The starting design was a 73-residue helical minibinder, modelled against a nucleotidyltransferase domain-containing protein from the TACK group of archaea.

Target: MSIKYYKVSLKEVSGKLKTILEDMPEVKIAVLFGSITRRNFVRDVDVGLYMDPEPDLRKLIKVAGILEDALKIPVDVVPLSKAPPKLRLKALTKGIKLVVRDSRLFSTLLSTALSETEDMDIKLRECTSMSRTSSPLKHPSTKHPKN

Starting design: MSEEDRLAREMIEILERILEYAIRNGLSEEELLGRFQSAYDAFFPPYGYIFEVARRVRKRAREFLRRFREAQQ

Folding the sequences together gives this model.
Amino acid sequence: MSIKYYKVSLKEVSGKLKTILEDMPEVKIAVLFGSITRRNFVRDVDVGLYMDPEPDLRKLIKVAGILEDALKIPVDVVPLSKAPPKLRLKALTKGIKLVVRDSRLFSTLLSTALSETEDMDIKLRECTSMSRTSSPLKHPSTKHPKN
Amino acid sequence: MSEEDRLAREMIEILERILEYAIRNGLSEEELLGRFQSAYDAFFPPYGYIFEVARRVRKRAREFLRRFREAQQ
Repeated sequence: MSIKYYKVSLKEVSGKLKTILEDMPEVKIAVLFGSITRRNFVRDVDVGLYMDPEPDLRKLIKVAGILEDALKIPVDVVPLSKAPPKLRLKALTKGIKLVVRDSRLFSTLLSTALSETEDMDIKLRECTSMSRTSSPLKHPSTKHPKN
Repeated sequence: MSEEDRLAREMIEILERILEYAIRNGLSEEELLGRFQSAYDAFFPPYGYIFEVARRVRKRAREFLRRFREAQQ
């Protein structure tokens, strides 16, 4: 069977998802991302979630089902804690924030995703490198005061 | 065919067999999901968590749950 597309309103989808996800206390961060942020016709709706406690498969399927029932559109629920750094960074920077219960948590997730993405870029340079970037010059010295 | 594609197909096949069993034997939705969870938990320890496999498996599990609910009508 051919791929099915759904006509979407970003405003309506965002509003419905926000209302539902705000009623789930375990959802600490929720972002809407992917093609719906750029297009009026999509195959599914991508939702990134940070949940506490960490969700198992059953929880992720149940949450996706609730969202699908409300939207009548397939929903891909992505646990942000398990997403690769570049995907996590993209979701957090380009996504529409639906739920942010703790702004420090959001900032930490964003900072970690950025750091991990940069570490991947550094490793790529090292694999191709005939030159090495200098390490910071640090003189490990420990001073023990005597009594 | 990539190793991730092969692993995803294997896991999806297991879930589909669970779905067929659940429909044939009149299991509840909670029993279906419990069996999905058990199979999922047993699958990854030899390989470790692989995000793209898990993502594909979740997508298909949602489709299988929809088919299960339709069969309950």

The binder's second helix lay against the target's Asp56 to Lys62. Its third helix reached from the target's patch around Val78 and Pro84, past the acidic Asp46 and Asp76, to the helix carrying Ile61, Glu68 and Asp69. All structures and binding effects here were computed, not measured. Edits always name binder residues, and the incumbent is the best design so far, on which each variant was built.

## Variant 1: Phe36His/Phe51Met/Arg55Ile

Phe36 grazed the target's Leu57 and Ile61, Phe51 rested on its Val78, Lys82, Ala83, Pro84 and Leu87, and Arg55 formed salt bridges with its Asp46 and Asp76. Predicted binding was far weaker. The variant could not be placed reliably, and no single edit could be blamed.

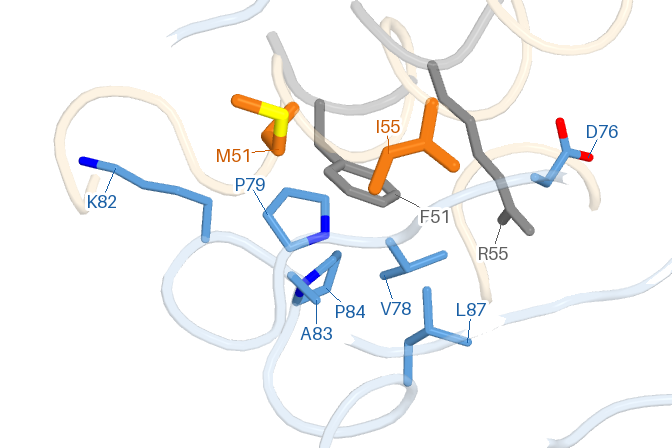
Phe51Met and Arg55Ile near the target's Asp76, Val78 and Pro84, with old side chains gray, new ones orange and target residues blue. Dashes in these pictures mark polar contacts in a single prediction; the text goes by what most predictions agree on, which may be fewer bonds.

## Variant 2: Gln37Tyr

Gln37 touched the target's Asp56 and Leu57 and hydrogen-bonded to the backbone of its Leu57 and Arg58. The predicted effect was strongly negative. Tyrosine touched Asp56 and Arg58 but lost the hydrogen bonds, probably because its rigid ring could not reproduce the amide's geometry.

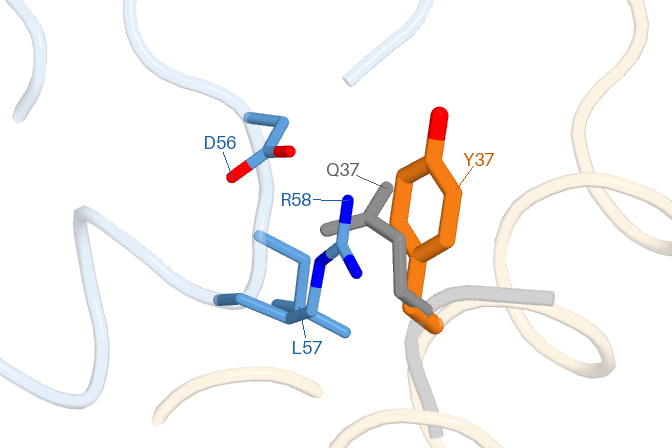
Gln37Tyr beside the target's Asp56, Leu57 and Arg58.

## Variant 3: Leu33Phe/Arg55Asp/Arg69Leu

Leu33 sat against the target's Arg58, Ile61 and Lys62, Arg55 paired with its Asp46 and Asp76, and Arg69 with its Asp69. Together, the edits were predicted to be very harmful. Phe33 missed Lys62, Leu69 made no lasting contact, and Asp55 brought a negative charge near Asp76. Repulsion was a plausible contributor, although it was not tested separately.

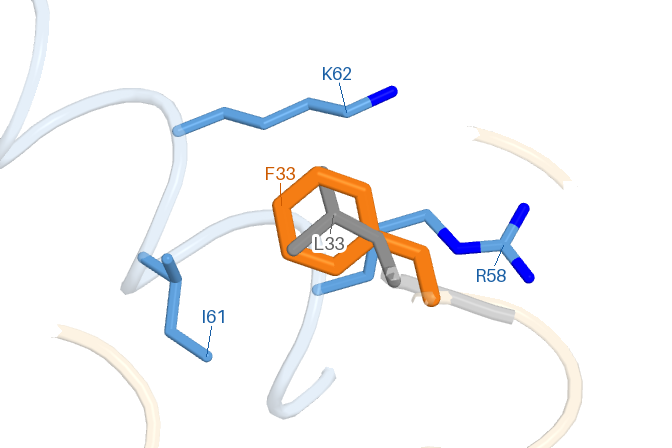
Leu33Phe with the target's Arg58, Ile61 and Lys62.

## Variant 4: Glu30Gln/Gly34Gln/Tyr49Trp

Glu30 formed a salt bridge with the target's Lys62, Gly34 brushed its Arg58, and Tyr49 leaned on its Lys82. Predicted binding was greatly reduced. Gln34 gained a hydrogen bond to the target's Arg58, but Gln30 and Trp49 lost contact, and either loss may have outweighed that gain.

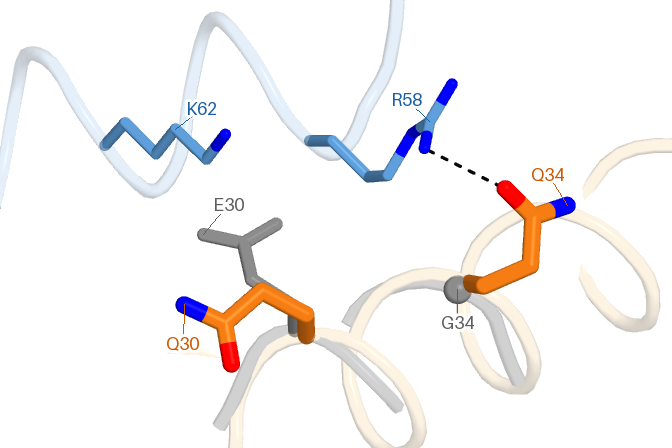
Gly34Gln and Glu30Gln near the target's Arg58 and Lys62.

## Variant 5: Leu33Asp

Leu33 covered the target's Ile61 and the neighbouring Arg58 and Lys62. The edit was predicted to weaken binding. Aspartate touched only Arg58 and made no salt bridge. Arginine and lysine have long hydrocarbon stems, so this positively charged spot may have offered mainly nonpolar packing.

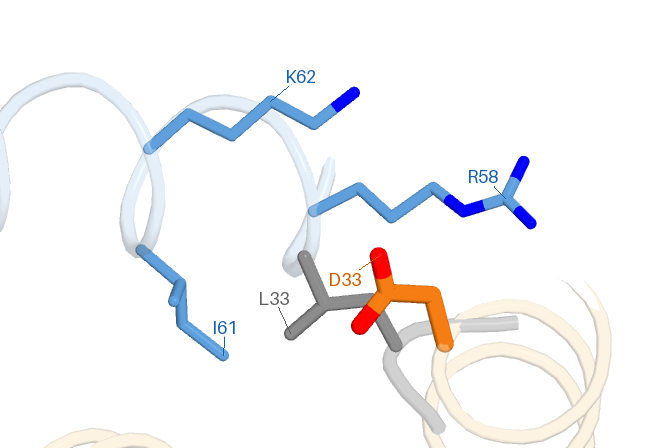
Leu33Asp facing the target's Arg58, Ile61 and Lys62.

## Variant 6: Leu33Phe

The same leucine, set against the target's Arg58, Ile61 and Lys62, became phenylalanine, this time alone. Predicted binding was weaker. The ring kept those partners, while elsewhere the binder's Glu30 gained a salt bridge and its Arg69 lost one. The contacts gave no clear explanation, though leucine's shape may have fitted better.

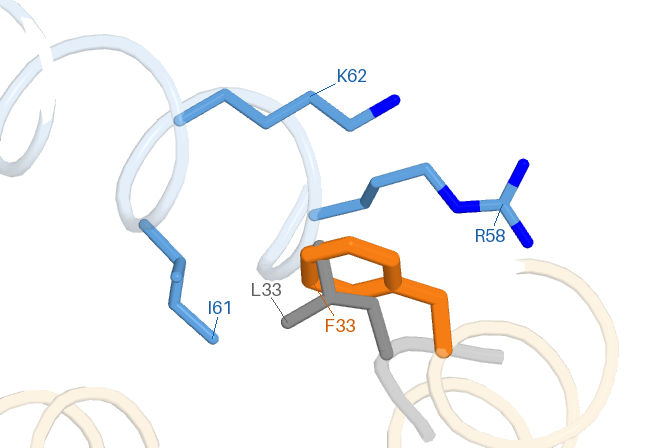
Leu33Phe among the target's Arg58, Ile61 and Lys62.

## Variant 7: Phe51Leu

Phe51 spanned the target's Val78, Lys82, Ala83, Pro84 and Leu87. The replacement was predicted to weaken binding sharply. Leucine reached only Val78 and Pro84, and the binder's Leu33, Arg58 and Lys59 also lost contacts. A smaller side chain probably underfilled the patch and loosened the wider interface.

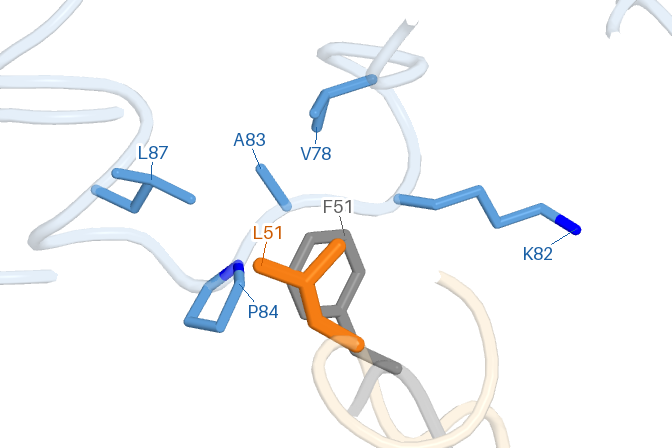
Phe51Leu at the target's Val78, Lys82, Ala83, Pro84 and Leu87.

## Variant 8: Arg24Ala

Arg24, in the first helix, had no persistent contact with the target. Predicted binding was improved, and this variant became the incumbent. Alanine made no contact either, and the binder's Arg62 lost a hydrogen bond to the target's Val75 backbone. The contacts did not explain the gain, which may have come from within the binder's fold.

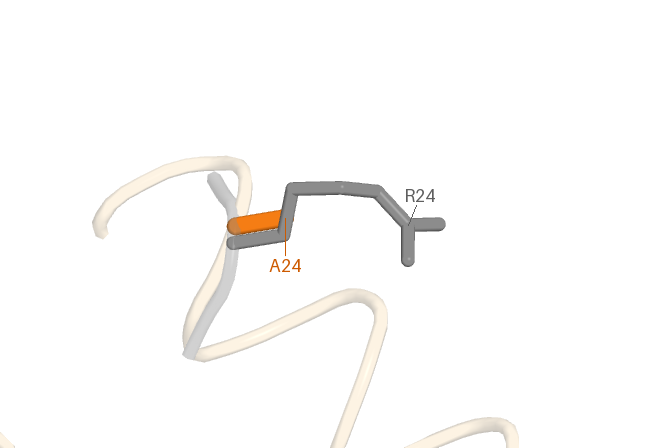
Arg24Ala, with no target residue close enough to draw.

## Variant 9: Phe51Ile

Phe51 still occupied the target's patch from Val78 to Leu87. Isoleucine was predicted to be very harmful. Like leucine, it kept only Val78 and Pro84, reinforcing the inference that the site needed the ring's breadth as well as its hydrophobicity.

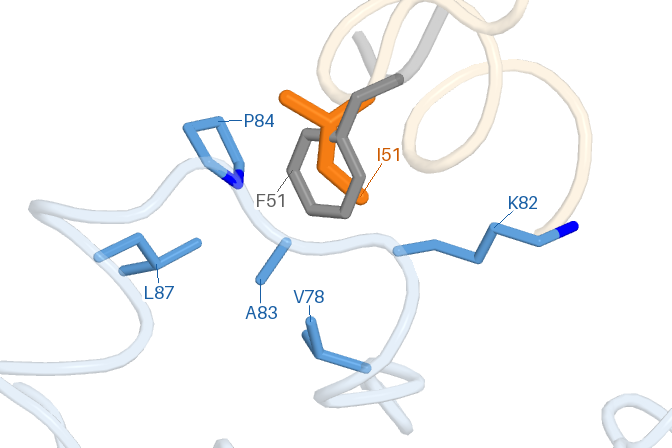
Phe51Ile against the target's Val78, Lys82, Ala83, Pro84 and Leu87.

## Variant 10: Tyr49Arg

Tyr49, in the loop before the third helix, touched the target's Lys82. Predicted binding was much weaker. Arginine found no lasting partner. Losing the ring may have cost packing or loop shape, with a positive charge near lysine perhaps adding to the penalty.

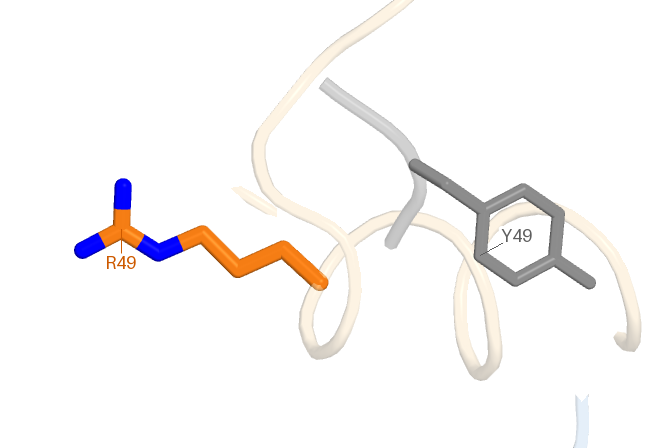
Tyr49Arg, with the old binder laid onto the new pose and no target residue close enough to draw.

## Variant 11: Tyr49Asn

The tyrosine beside the target's Lys82 next became a small, neutral residue. The predicted effect was negative, though less so than with arginine. Asparagine also held no contact, suggesting that charge repulsion alone could not account for the preference for tyrosine.

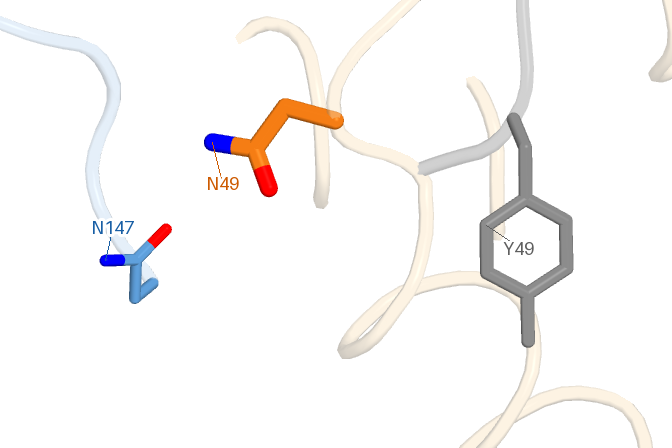
Tyr49Asn and the target's Asn147, with the old binder laid onto the new pose.

## Variant 12: Arg62Leu

Arg62 lay against the target's Ile61 and Ala64 and formed a salt bridge with its Glu68. The edit was predicted to strengthen binding, and it joined Arg24Ala in the incumbent. Leucine gave up the salt bridge, kept Ile61 and Ala64, and added Gly65. Alanine and glycine leave a helix surface open to close packing, which was probably worth more than an exposed charge pair.

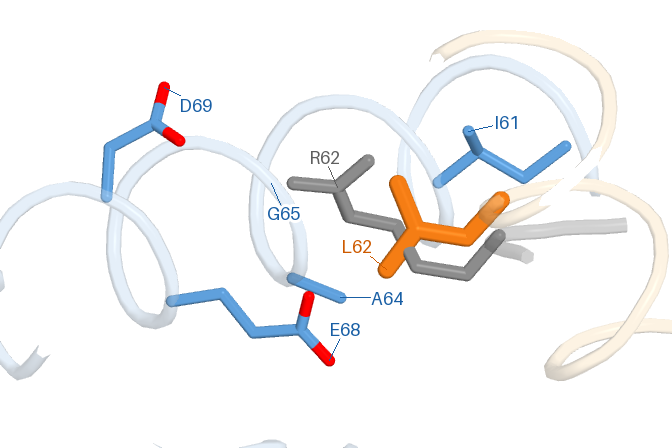
Arg62Leu near the target's Ile61, Ala64, Gly65, Glu68 and Asp69.

## Variant 13: Phe51Ile/Arg58Glu/Lys59Asn

Phe51 filled the target's Val78 patch. The binder's Arg58 touched the target's Leu57, Leu60 and Pro79 and hydrogen-bonded to its Val77 backbone, while Lys59 paired with its Asp44 and Asp76. Predicted binding was drastically reduced, and no dependable binding arrangement emerged. Phe51Ile had already been costly alone, so the other edits could not be judged.

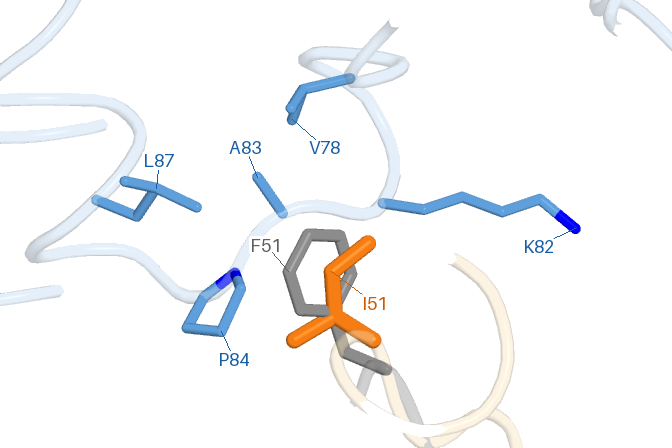
Phe51Ile at the target's Val78, Lys82, Ala83, Pro84 and Leu87.

## Variant 14: Leu62His

Leu62 rested on the target's Ile61, Ala64 and Gly65. Histidine was predicted to be harmful. It kept these neighbours and added Glu68, so more contact did not mean a better design. Like arginine, it probably suited this nonpolar surface less well than leucine.

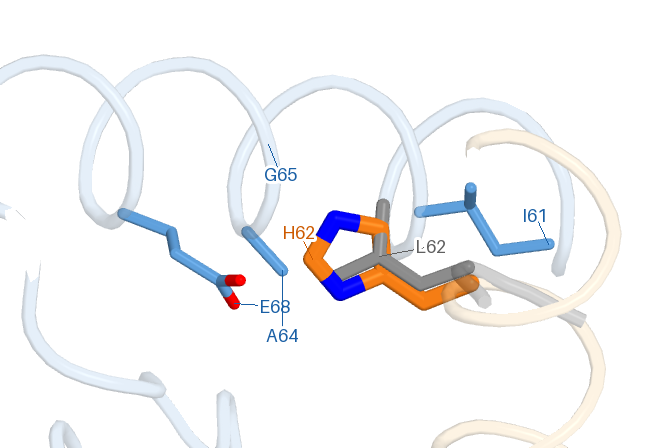
Leu62His beside the target's Ile61, Ala64, Gly65 and Glu68.

## Variant 15: Gly34Asp

Gly34 only skimmed the target's Arg58. Predicted binding was essentially unchanged, and the incumbent stayed. Aspartate formed a salt bridge with that arginine, but the cost of drawing both charges away from water may have cancelled the benefit.

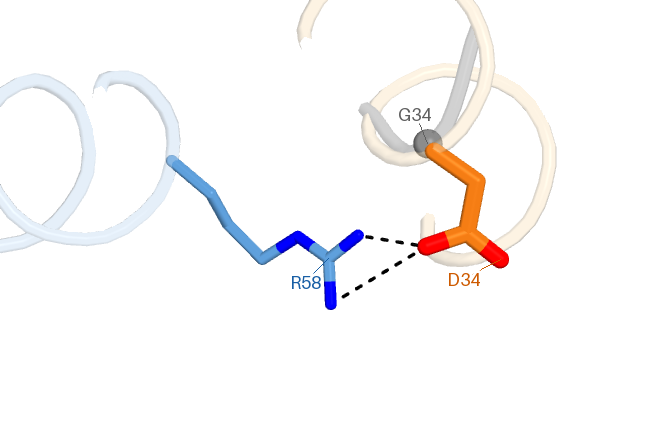
Gly34Asp next to the target's Arg58.

## Variant 16: Arg58Asp

The binder's Arg58 ran along the target's Leu57, Leu60 and Pro79 and hydrogen-bonded to its Val77 backbone. The predicted effect was severely negative. Aspartate retained only Leu57. It probably lacked both the long stem for packing and the hydrogen-bond donors that arginine presented to the backbone.

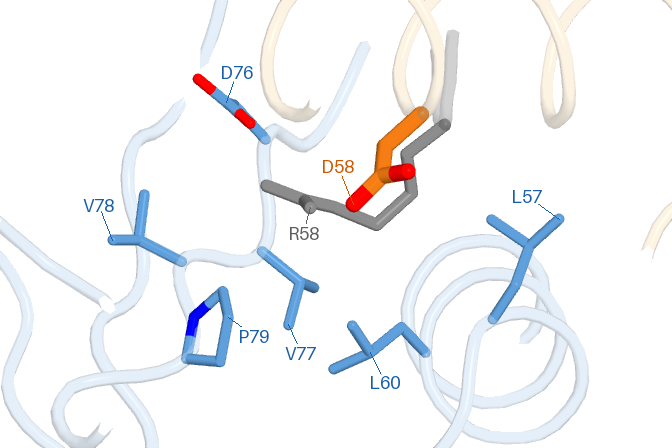
Arg58Asp among the target's Leu57, Leu60 and Asp76 to Pro79.

## Variant 17: Gly34Val/Arg55Asn/Ala61Glu

Gly34 lay just within reach of the target's Arg58, Arg55 bridged its Asp46 and Asp76, and Ala61 touched its Ile61. Predicted binding was far weaker, with the binder's placement left uncertain. Removing the salt bridges or pushing a charge against isoleucine could each have contributed, but the edits were not separated.

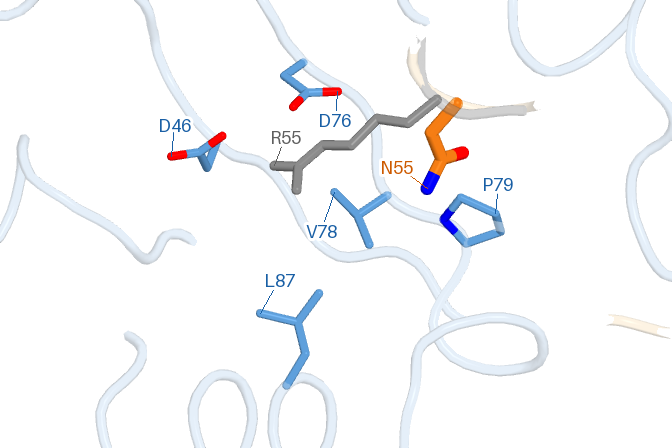
Arg55Asn near the target's Asp46, Asp76 and Val78, with the variant laid onto the earlier design's pose.

## Variant 18: Glu10Met/Ile50Pro/Arg69Glu

In the incumbent, none of these residues held a persistent target contact, including Arg69, which had once paired with the target's Asp69. Predicted binding was stronger, and all three edits were carried forward. The new residues made no lasting contacts either. The binder's Arg66 gained a hydrogen bond to the target's Gly65 backbone, while its Tyr49 left the target's Lys82. Proline may have stiffened the loop, but no edit could be credited individually.

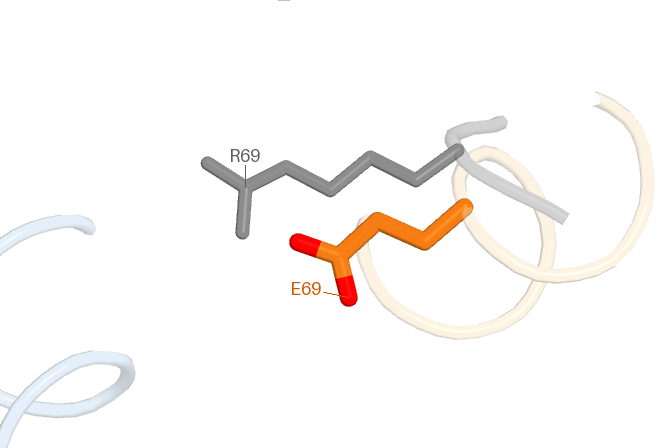
Arg69Glu, with no target residue close enough to draw.

## Variant 19: Lys59Arg

Lys59 formed a salt bridge with the target's Asp44 and lay against its Asp76. The swap was predicted to be harmless but brought no gain, so it was not kept. Arginine paired with Asp76 instead, suggesting that either positive side chain could serve this acidic area.

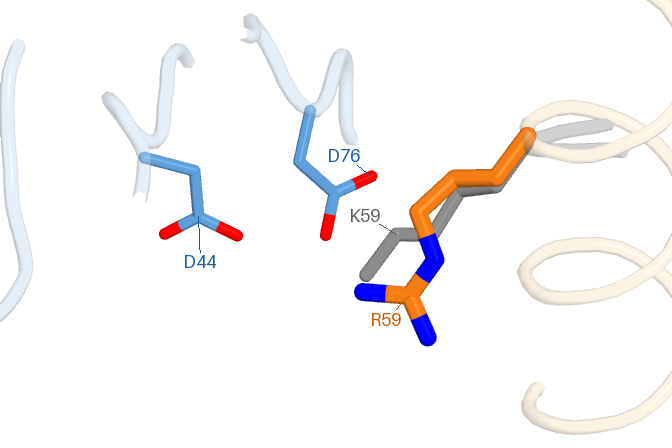
Lys59Arg near the target's Asp44 and Asp76.

## The final design and what the target wants

The best design was variant 18, carrying Glu10Met/Arg24Ala/Ile50Pro/Arg62Leu/Arg69Glu. Its predicted binding was far stronger than the starting design's, and its interface was modelled with confidence.

Final design: MSEEDRLARMMIEILERILEYAIANGLSEEELLGRFQSAYDAFFPPYGYPFEVARRVRKRALEFLRRFEEAQQ

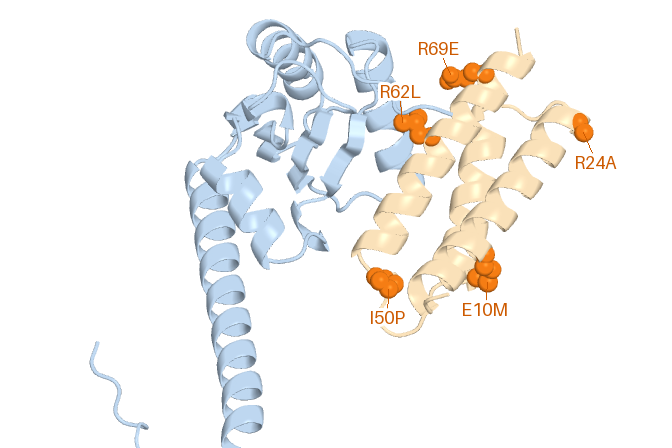
The final complex, with the target pale blue, the binder pale orange and the side chains that differ from the start as orange spheres.

On the binder's second helix, the predictions favored leucine at 33 against the target's Ile61, and glutamine at 37 for backbone hydrogen bonds. On the third, they favored phenylalanine at 51 across the target's Val78 patch, arginine at 58 reaching its Val77 backbone, and nonpolar leucine at 62 against its Ala64. Lysine or arginine at 59 suited the target's aspartates. Arg55 appeared to do likewise, although it was only changed alongside other residues. Tyr40, Ala61 and Arg66 completed the binder's final interface without individual tests.

The predictions argued against smaller aliphatic residues at 51, aspartate at 33 or 58, aromatic rings at 33 or 37, and histidine at 62. They also favored keeping Tyr49, although its contact did not persist. An added salt bridge was no guarantee of better predicted binding, while positions away from the interface were worth exploring.